# Reading a minibinder's interface with an ECF sigma factor

A phenylalanine, paired with another at the very end of the chain, marks this site on an ECF-subfamily RNA polymerase sigma-70 factor from Bacteroidales. The binder is a 65-residue minibinder with three helices. All structures here are modeled, and every outcome is a prediction drawn from them, not a measurement.

Target: MIEHEEFIITQLKEGNESAYRYLYDKYYVRLCRVAKLYTGDNYVSENLVGDLVFYLWENRESISIHSSLSSYLFTSIRNRCLNYLQQSSVVHEARLPSTATEMLENMSVEPESSPLGVIIEKELEQKINDSIEHLPVECRNVFKLSRFENLSYDEIAERLDISSNTVRYHIKNALSTLRTNLREYMTLFF

Starting binder: MRRISELSEEEAVRRARIVLRLLSVVADDSEDMRRFIRRSQRAVNEMPFLARLVLRRVYRKVSRQ

In silico complex, binder last:
Amino acid sequence: MIEHEEFIITQLKEGNESAYRYLYDKYYVRLCRVAKLYTGDNYVSENLVGDLVFYLWENRESISIHSSLSSYLFTSIRNRCLNYLQQSSVVHEARLPSTATEMLENMSVEPESSPLGVIIEKELEQKINDSIEHLPVECRNVFKLSRFENLSYDEIAERLDISSNTVRYHIKNALSTLRTNLREYMTLFF
Amino acid sequence: MRRISELSEEEAVRRARIVLRLLSVVADDSEDMRRFIRRSQRAVNEMPFLARLVLRRVYRKVSRQ
Repeated sequence: MIEHEEFIITQLKEGNESAYRYLYDKYYVRLCRVAKLYTGDNYVSENLVGDLVFYLWENRESISIHSSLSSYLFTSIRNRCLNYLQQSSVVHEARLPSTATEMLENMSVEPESSPLGVIIEKELEQKINDSIEHLPVECRNVFKLSRFENLSYDEIAERLDISSNTVRYHIKNALSTLRTNLREYMTLFF
Repeated sequence: MRRISELSEEEAVRRARIVLRLLSVVADDSEDMRRFIRRSQRAVNEMPFLARLVLRRVYRKVSRQ
């Protein structure tokens, strides 16, 4: 068992899907049960366990597991639960953390089939591209540099020889236009 | 009516791609949100198994605070 899990740890660091499926198959239910002891809420507990799994995957190259996989996982989930409780102590009656989840459950009718889902995805991509290309040229250039090239406002301002306030103005206008053009898609999915 | 946990992996991947693409265009312009979107898109692309997990994180982020 210990030798097998040392191999699993190596595979988790490599991003191997089989190792993450192993983690789910062996530990997920137990981690959720432990989290529920602290949180008292199934959705919060599943979210915290999910966050741990995502953290493991995202930081897989830099994570050092010096103890057993089991010890690491249960220590980690306990710490995450305690952090959650500390952050939520003021809002102990807030129960709408699953509002988006409830909306998703009520929206499950779309898409009914793979072919429809593919069609909607293609139509959305075309609508997005058209909406961006119909932005005024200066607004479009600023938006693309910010969102697709990840430049800061100061970097964009220097590159285009405009003020940072002008950059903010263009971003605000682009977002307003794009949100209007994509409103039906946002309603459908959100 | 279906919960995220009830989606097939294919359905979850498609839904995640759609919502993340929308957010990449319409979300508030903050470094935190940009990083969240990039990391989420990478996860769905490189590990489709995580798509349901990513969807939960996306909807939690949007419904947030």

Every mutation is in the binder, and each design is made from and compared with the running best, initially the starting binder.

## 1. V62A

Does V62A help or harm binding? It is predicted to help, and becomes the running best. In helix 3, alanine touches target F190 just as valine did, while binder L50 trades target W57 for F54. A methyl group seems sufficient here, though the contacts do not explain the gain.

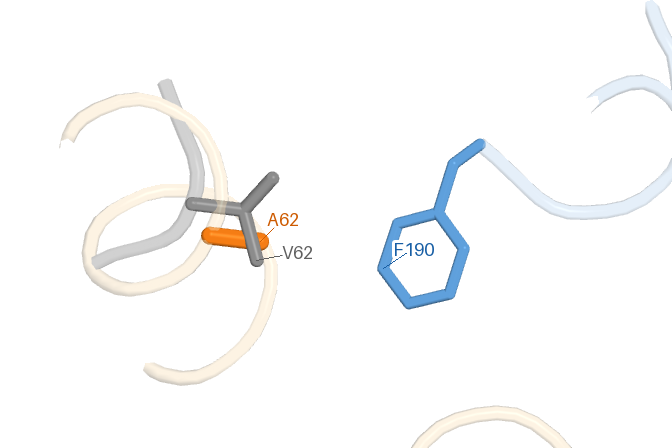
V62A beside target F190, with the old side chain gray, the new one orange and target residues blue. The close-ups each come from a single predicted structure, whose polar contacts are dashed; the text counts only contacts that most of the models share.

## 2. I4V+I18L

Which way does I4V+I18L shift affinity? Sharply downward, by prediction. Loop residue I4 only grazes target L104, and valine makes no lasting contact. In helix 1, L18 keeps isoleucine's contacts with target E121 and F189 and adds L124, but binder R15 and Y59 lose their hydrogen bonds to the F189 backbone. This design alone cannot separate the mutations.

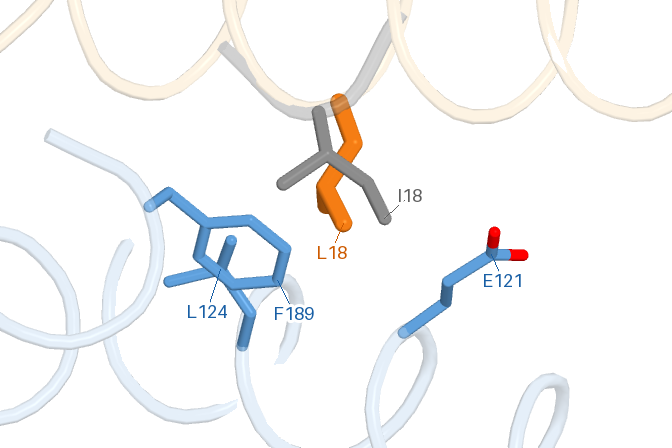
I18L with target E121, L124 and F189.

## 3. F49A

Does F49A improve affinity? No, predicted affinity drops. The helix 3 phenylalanine lies against target E17, Y20, R21 and Y24, whereas alanine reaches only R21. The ring probably supplies surface that a methyl group cannot.

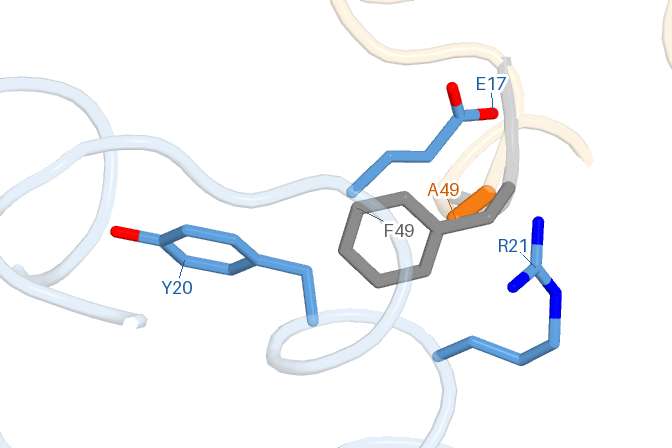
F49A with target E17, Y20 and R21, the old binder overlaid on the new pose.

## 4. I18L

Is I18L alone predicted to strengthen or weaken binding? To weaken it greatly, so it suffices for a loss like that of design 2. Leucine again adds target L124 to E121 and F189, and binder R15 again loses its hydrogen bond. The two side chains are equal in size, which suggests that isoleucine's branching near the backbone fits this spot better.

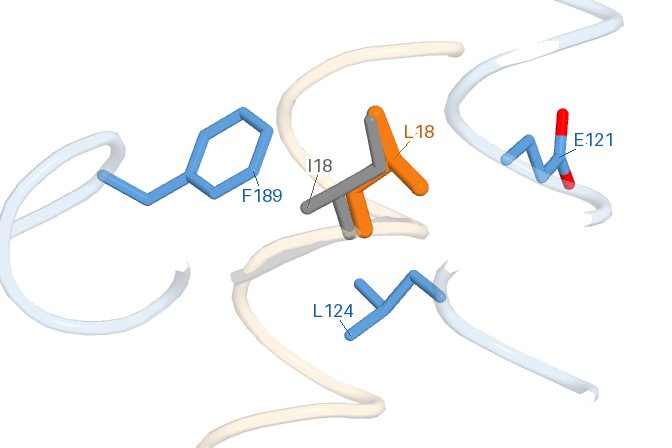
I18L with target E121, L124 and F189.

## 5. L23K+L53Y

How does L23K+L53Y affect complex formation? It is predicted to disfavor it. In helix 1, K23 still touches target F190, but brings a charge to a hydrophobic contact. In helix 3, L53 rests against target Y24, Y28 and F54, while tyrosine meets only G50. Binder R57 also loses its salt bridge to target D51. Either mutation could be responsible.

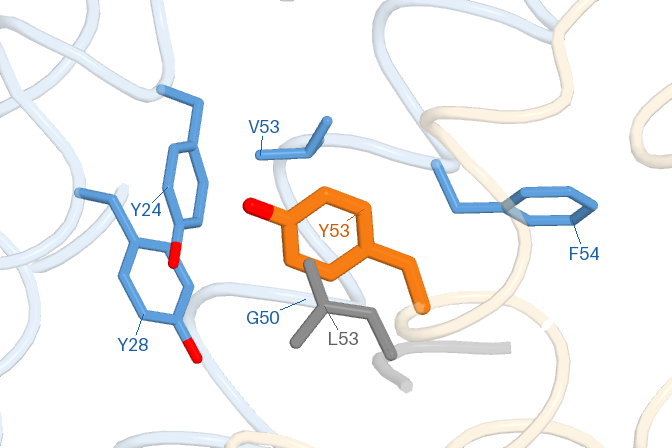
L53Y with target Y24, Y28, G50, V53 and F54.

## 6. R2K+V26T

Does R2K+V26T help or harm binding? Neither, really, in the prediction, so the running best stands. Loop residue R2 has no stable partner, while lysine touches target P111. In helix 1, T26 keeps valine's backbone hydrogen bond to target R179 and its contacts with R179 and M186, but loses L182. Opposing effects could be hidden in the pair.

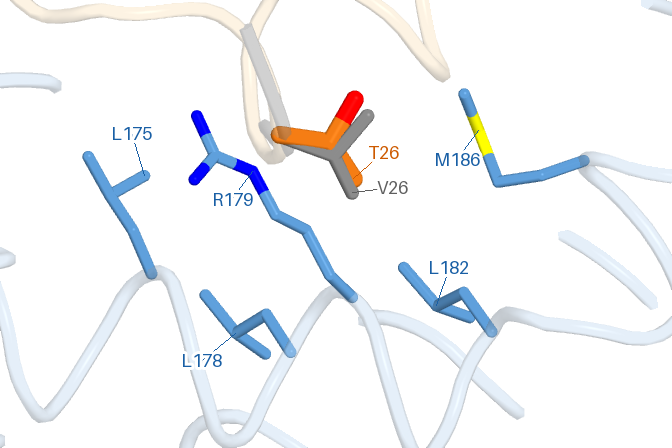
V26T with target L175, L178, R179, L182 and M186.

## 7. R15Y

In which direction does R15Y move affinity? Neither; predicted affinity is about unchanged. Like arginine, this helix 1 tyrosine touches target F189 and hydrogen-bonds to its backbone. It also reaches target L96, A100 and L104, while binder L22 loses target F190. The extra contacts bring no evident net benefit.

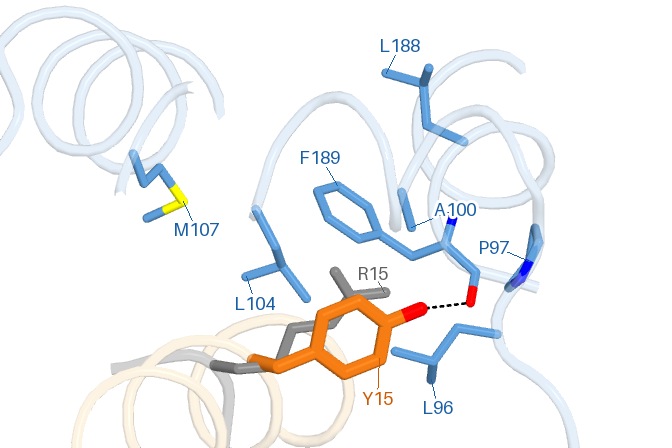
R15Y with target L96, A100, L104 and F189.

## 8. L22M+F49V

Does L22M+F49V improve affinity? No, predicted affinity falls steeply. In helix 1, methionine keeps leucine's hydrophobic neighbors, target L124, Y185, M186, F189 and F190. V49 retains target E17 and R21 but loses Y20 and Y24. Losing the ring plausibly hurts, as with F49A, but the more flexible methionine may contribute too.

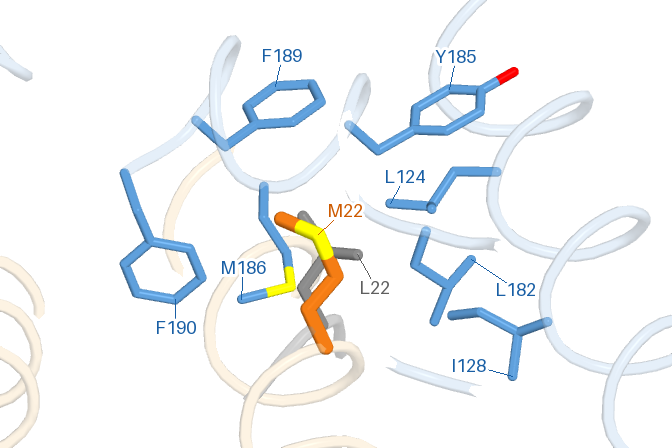
L22M with target L124, Y185, M186, F189 and F190.

## 9. R56N

Should R56N strengthen or weaken binding? Neither; predicted binding stays about the same. The helix 3 arginine forms a salt bridge with target E46, whereas asparagine only brushes target N47, so that bridge seems dispensable. Binder R15 also loses its hydrogen bond, which suggests that this bond alone does not explain the I18L result.

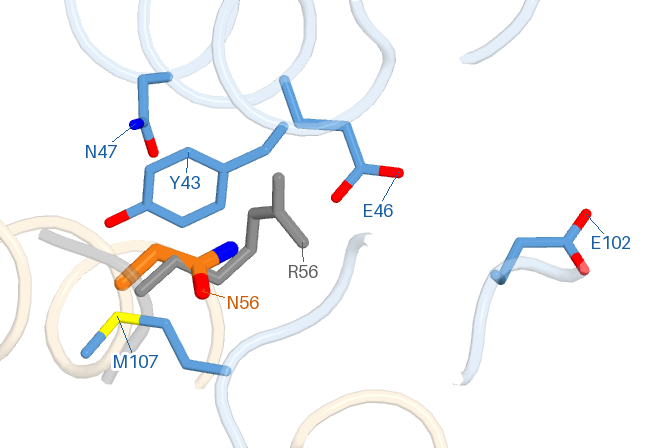
R56N with target Y43, E46 and N47.

## 10. A43M

What does A43M do to complex formation? It is predicted to disfavor it strongly. In helix 2, both alanine and methionine contact target F54 and W57, while binder L50 loses F54 in the mutant. The longer side chain may crowd these rings, although the contacts do not establish that.

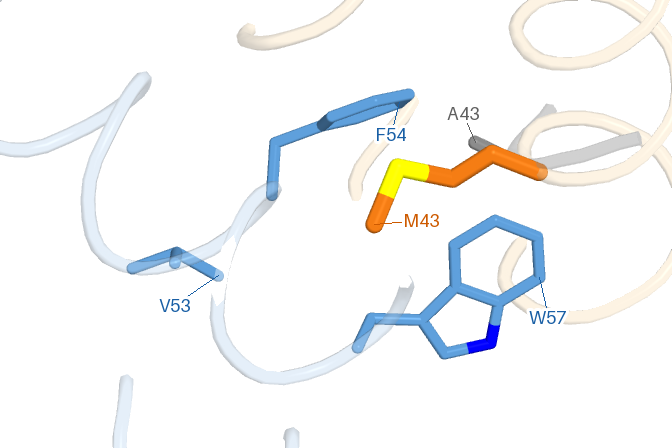
A43M with target V53, F54 and W57.

## 11. F49W

Does F49W help or harm binding? Neither, according to the model, and phenylalanine stays. Tryptophan keeps target E17, Y20 and R21, losing Y24. Alanine and valine both lost Y20 in poorer designs, so a large aromatic side chain appears to suit this patch.

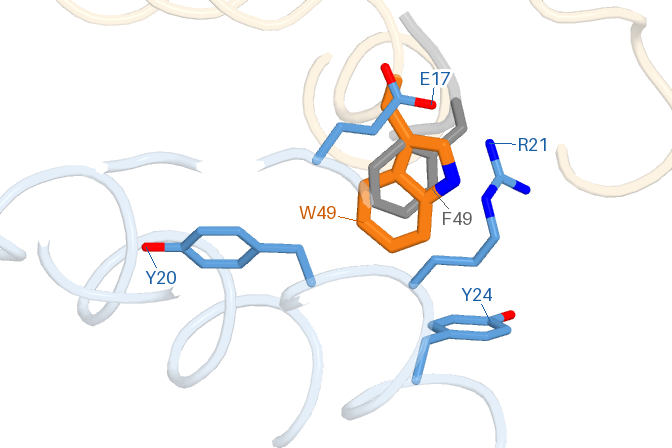
F49W with target E17, Y20, R21 and Y24.

## 12. M47N+R56Q

Which way does M47N+R56Q shift affinity? Upward, by prediction, making this the running best. Loop residue M47 touches target E17, Y20 and W57, and R56 pairs with target E46; neither replacement holds a lasting contact. Elsewhere, binder R2 gains target E110, and binder E11 and R15 gain E112. These changes do not clearly explain the improvement, and neither mutation can take sole credit.

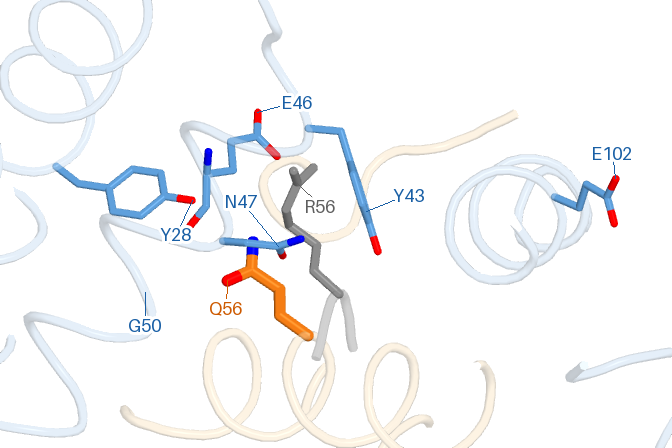
R56Q with target Y43, E46, N47 and G50.

## 13. M1W+D29V

Does M1W+D29V improve affinity? No, predicted affinity drops. Neither methionine nor tryptophan at the binder's tip holds on to the target. Loop residue D29, however, forms a salt bridge with target R147, hydrogen-bonds to S146 and Y153, and touches I171. Valine merely rests against R147. Losing this polar network is the likelier cause, though D29V is not isolated.

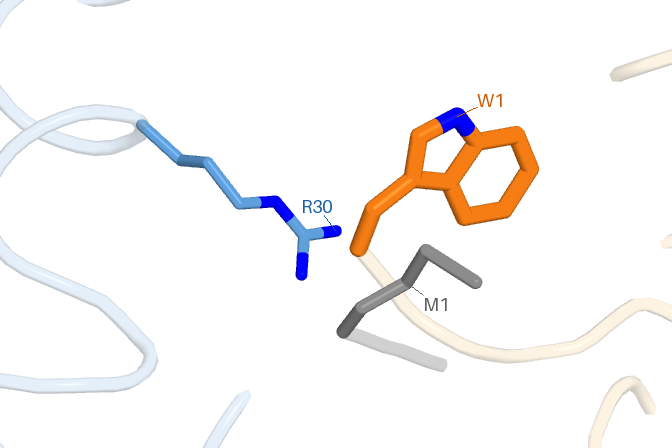
M1W with target R30, the old binder overlaid on the new pose.

## 14. V26T

Is V26T alone predicted to strengthen or weaken binding? To strengthen it, and it joins the running best. Threonine, shaped like valine but bearing a hydroxyl, keeps the backbone hydrogen bond to target R179 and the contacts with R179 and M186. Binder V25 trades target L178 for F143. The contacts offer no clear reason for the gain. Design 6 included R2K and lacked M47N+R56Q, so its neutral result may reflect either difference.

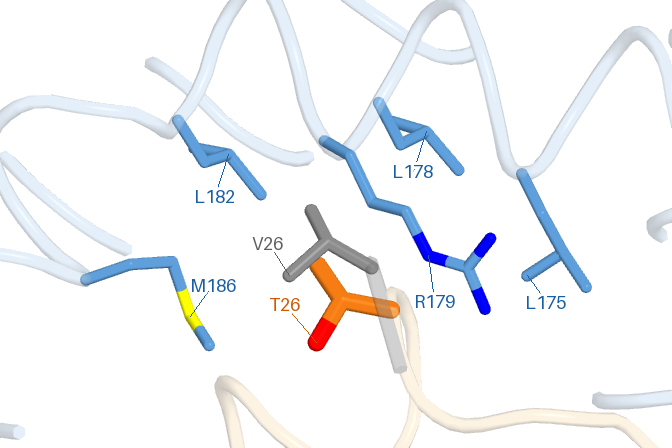
V26T with target L175, L178, R179, L182 and M186.

## 15. R17Y

How does R17Y affect complex formation? It is predicted to disfavor it heavily. The helix 1 arginine forms a salt bridge with target E121; tyrosine instead touches and hydrogen-bonds to E125, and the binder shifts position. A neutral hydrogen bond seems a poor substitute for the charge pair.

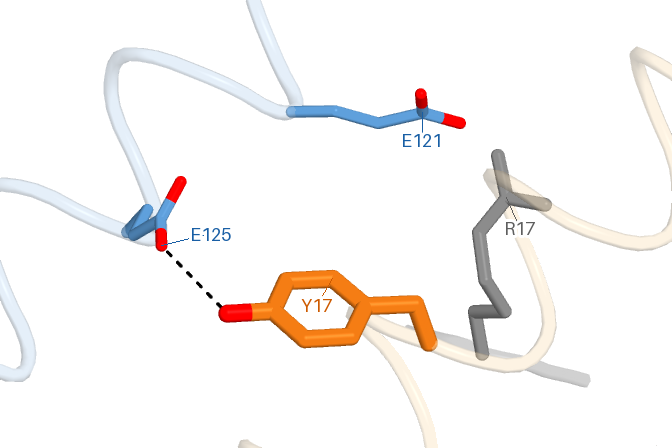
R17Y with target E121 and E125.

## 16. R15N+R34Y

Does R15N+R34Y help or harm binding? It is predicted to harm it badly. R15 hydrogen-bonds to the backbone of target F189, a residue that the shorter asparagine scarcely reaches. In helix 2, R34 hydrogen-bonds to target S146 despite the like charge of nearby R147; tyrosine bonds to N150 instead. The binder settles differently, and the two mutations' shares are unknown.

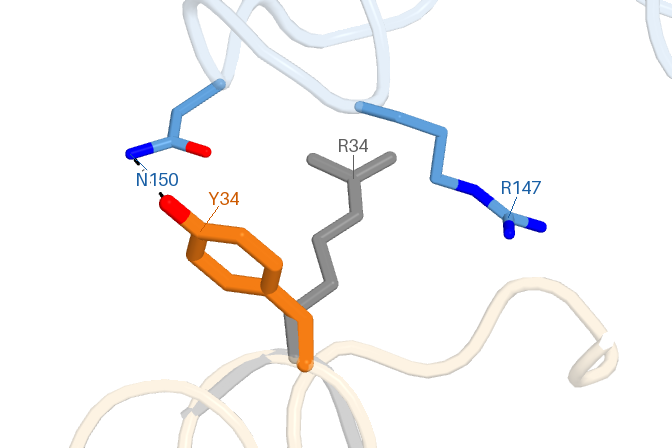
R34Y with target R147 and N150, the old binder overlaid on the new pose.

## 17. R14D

In which direction does R14D move affinity? Far downward, by prediction. In helix 1, arginine touches target G117 and forms a salt bridge with E121. Aspartate puts a negative charge beside that glutamate, and the binder moves. Replacing attraction with repulsion is the likely cause.

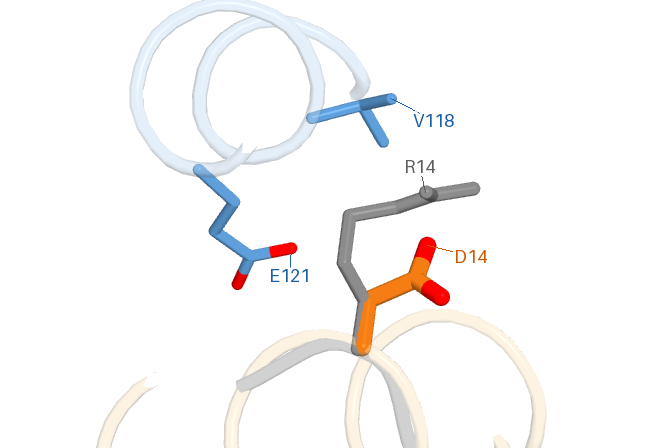
R14D with target V118 and E121, the old binder overlaid on the new pose.

## The overall best

Design 14 is the best, carrying V26T+M47N+R56Q+V62A. Its modeled interface is confident, and its predicted binding is far better than the starting binder's.

Final binder: MRRISELSEEEAVRRARIVLRLLSVTADDSEDMRRFIRRSQRAVNENPFLARLVLQRVYRKASRQ

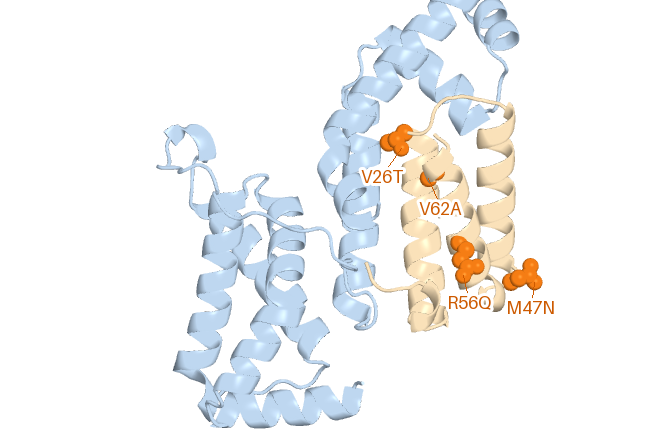
The final complex, with the target pale blue, the binder pale orange and side chains that differ from the start as orange spheres.

## What this target wants

The predictions favor an interface carried by helix 1 and the following loop. Hydrophobic binder residues I18, V19, L22, L23 and V25 cover the target surface around L124, I128, M186, F189 and F190, with isoleucine clearly preferred to leucine at 18. Threonine suits position 26, alanine suits 62, and either arginine or tyrosine at 15 reaches the F189 backbone.

Complementary charges border this core. Binder R14 and R17 meet target E121, and binder R21 meets E125, while binder D28 and D29 pair with target R179 and R147. The support is strongest at 14 and 17, where single mutations test it.

In the earlier designs, the predictions favor a small residue at binder position 43 and an aromatic one at 49, although neither holds a steady target contact in the final model. Neutral polar residues at 47 and 56 are favored as a pair.

The predictions argue against an acid beside target E121, tyrosine at binder position 17, leucine at 18, methionine at 43, alanine at 49 and, less certainly, a nonpolar residue at 29. Added contacts alone do not imply better predicted binding.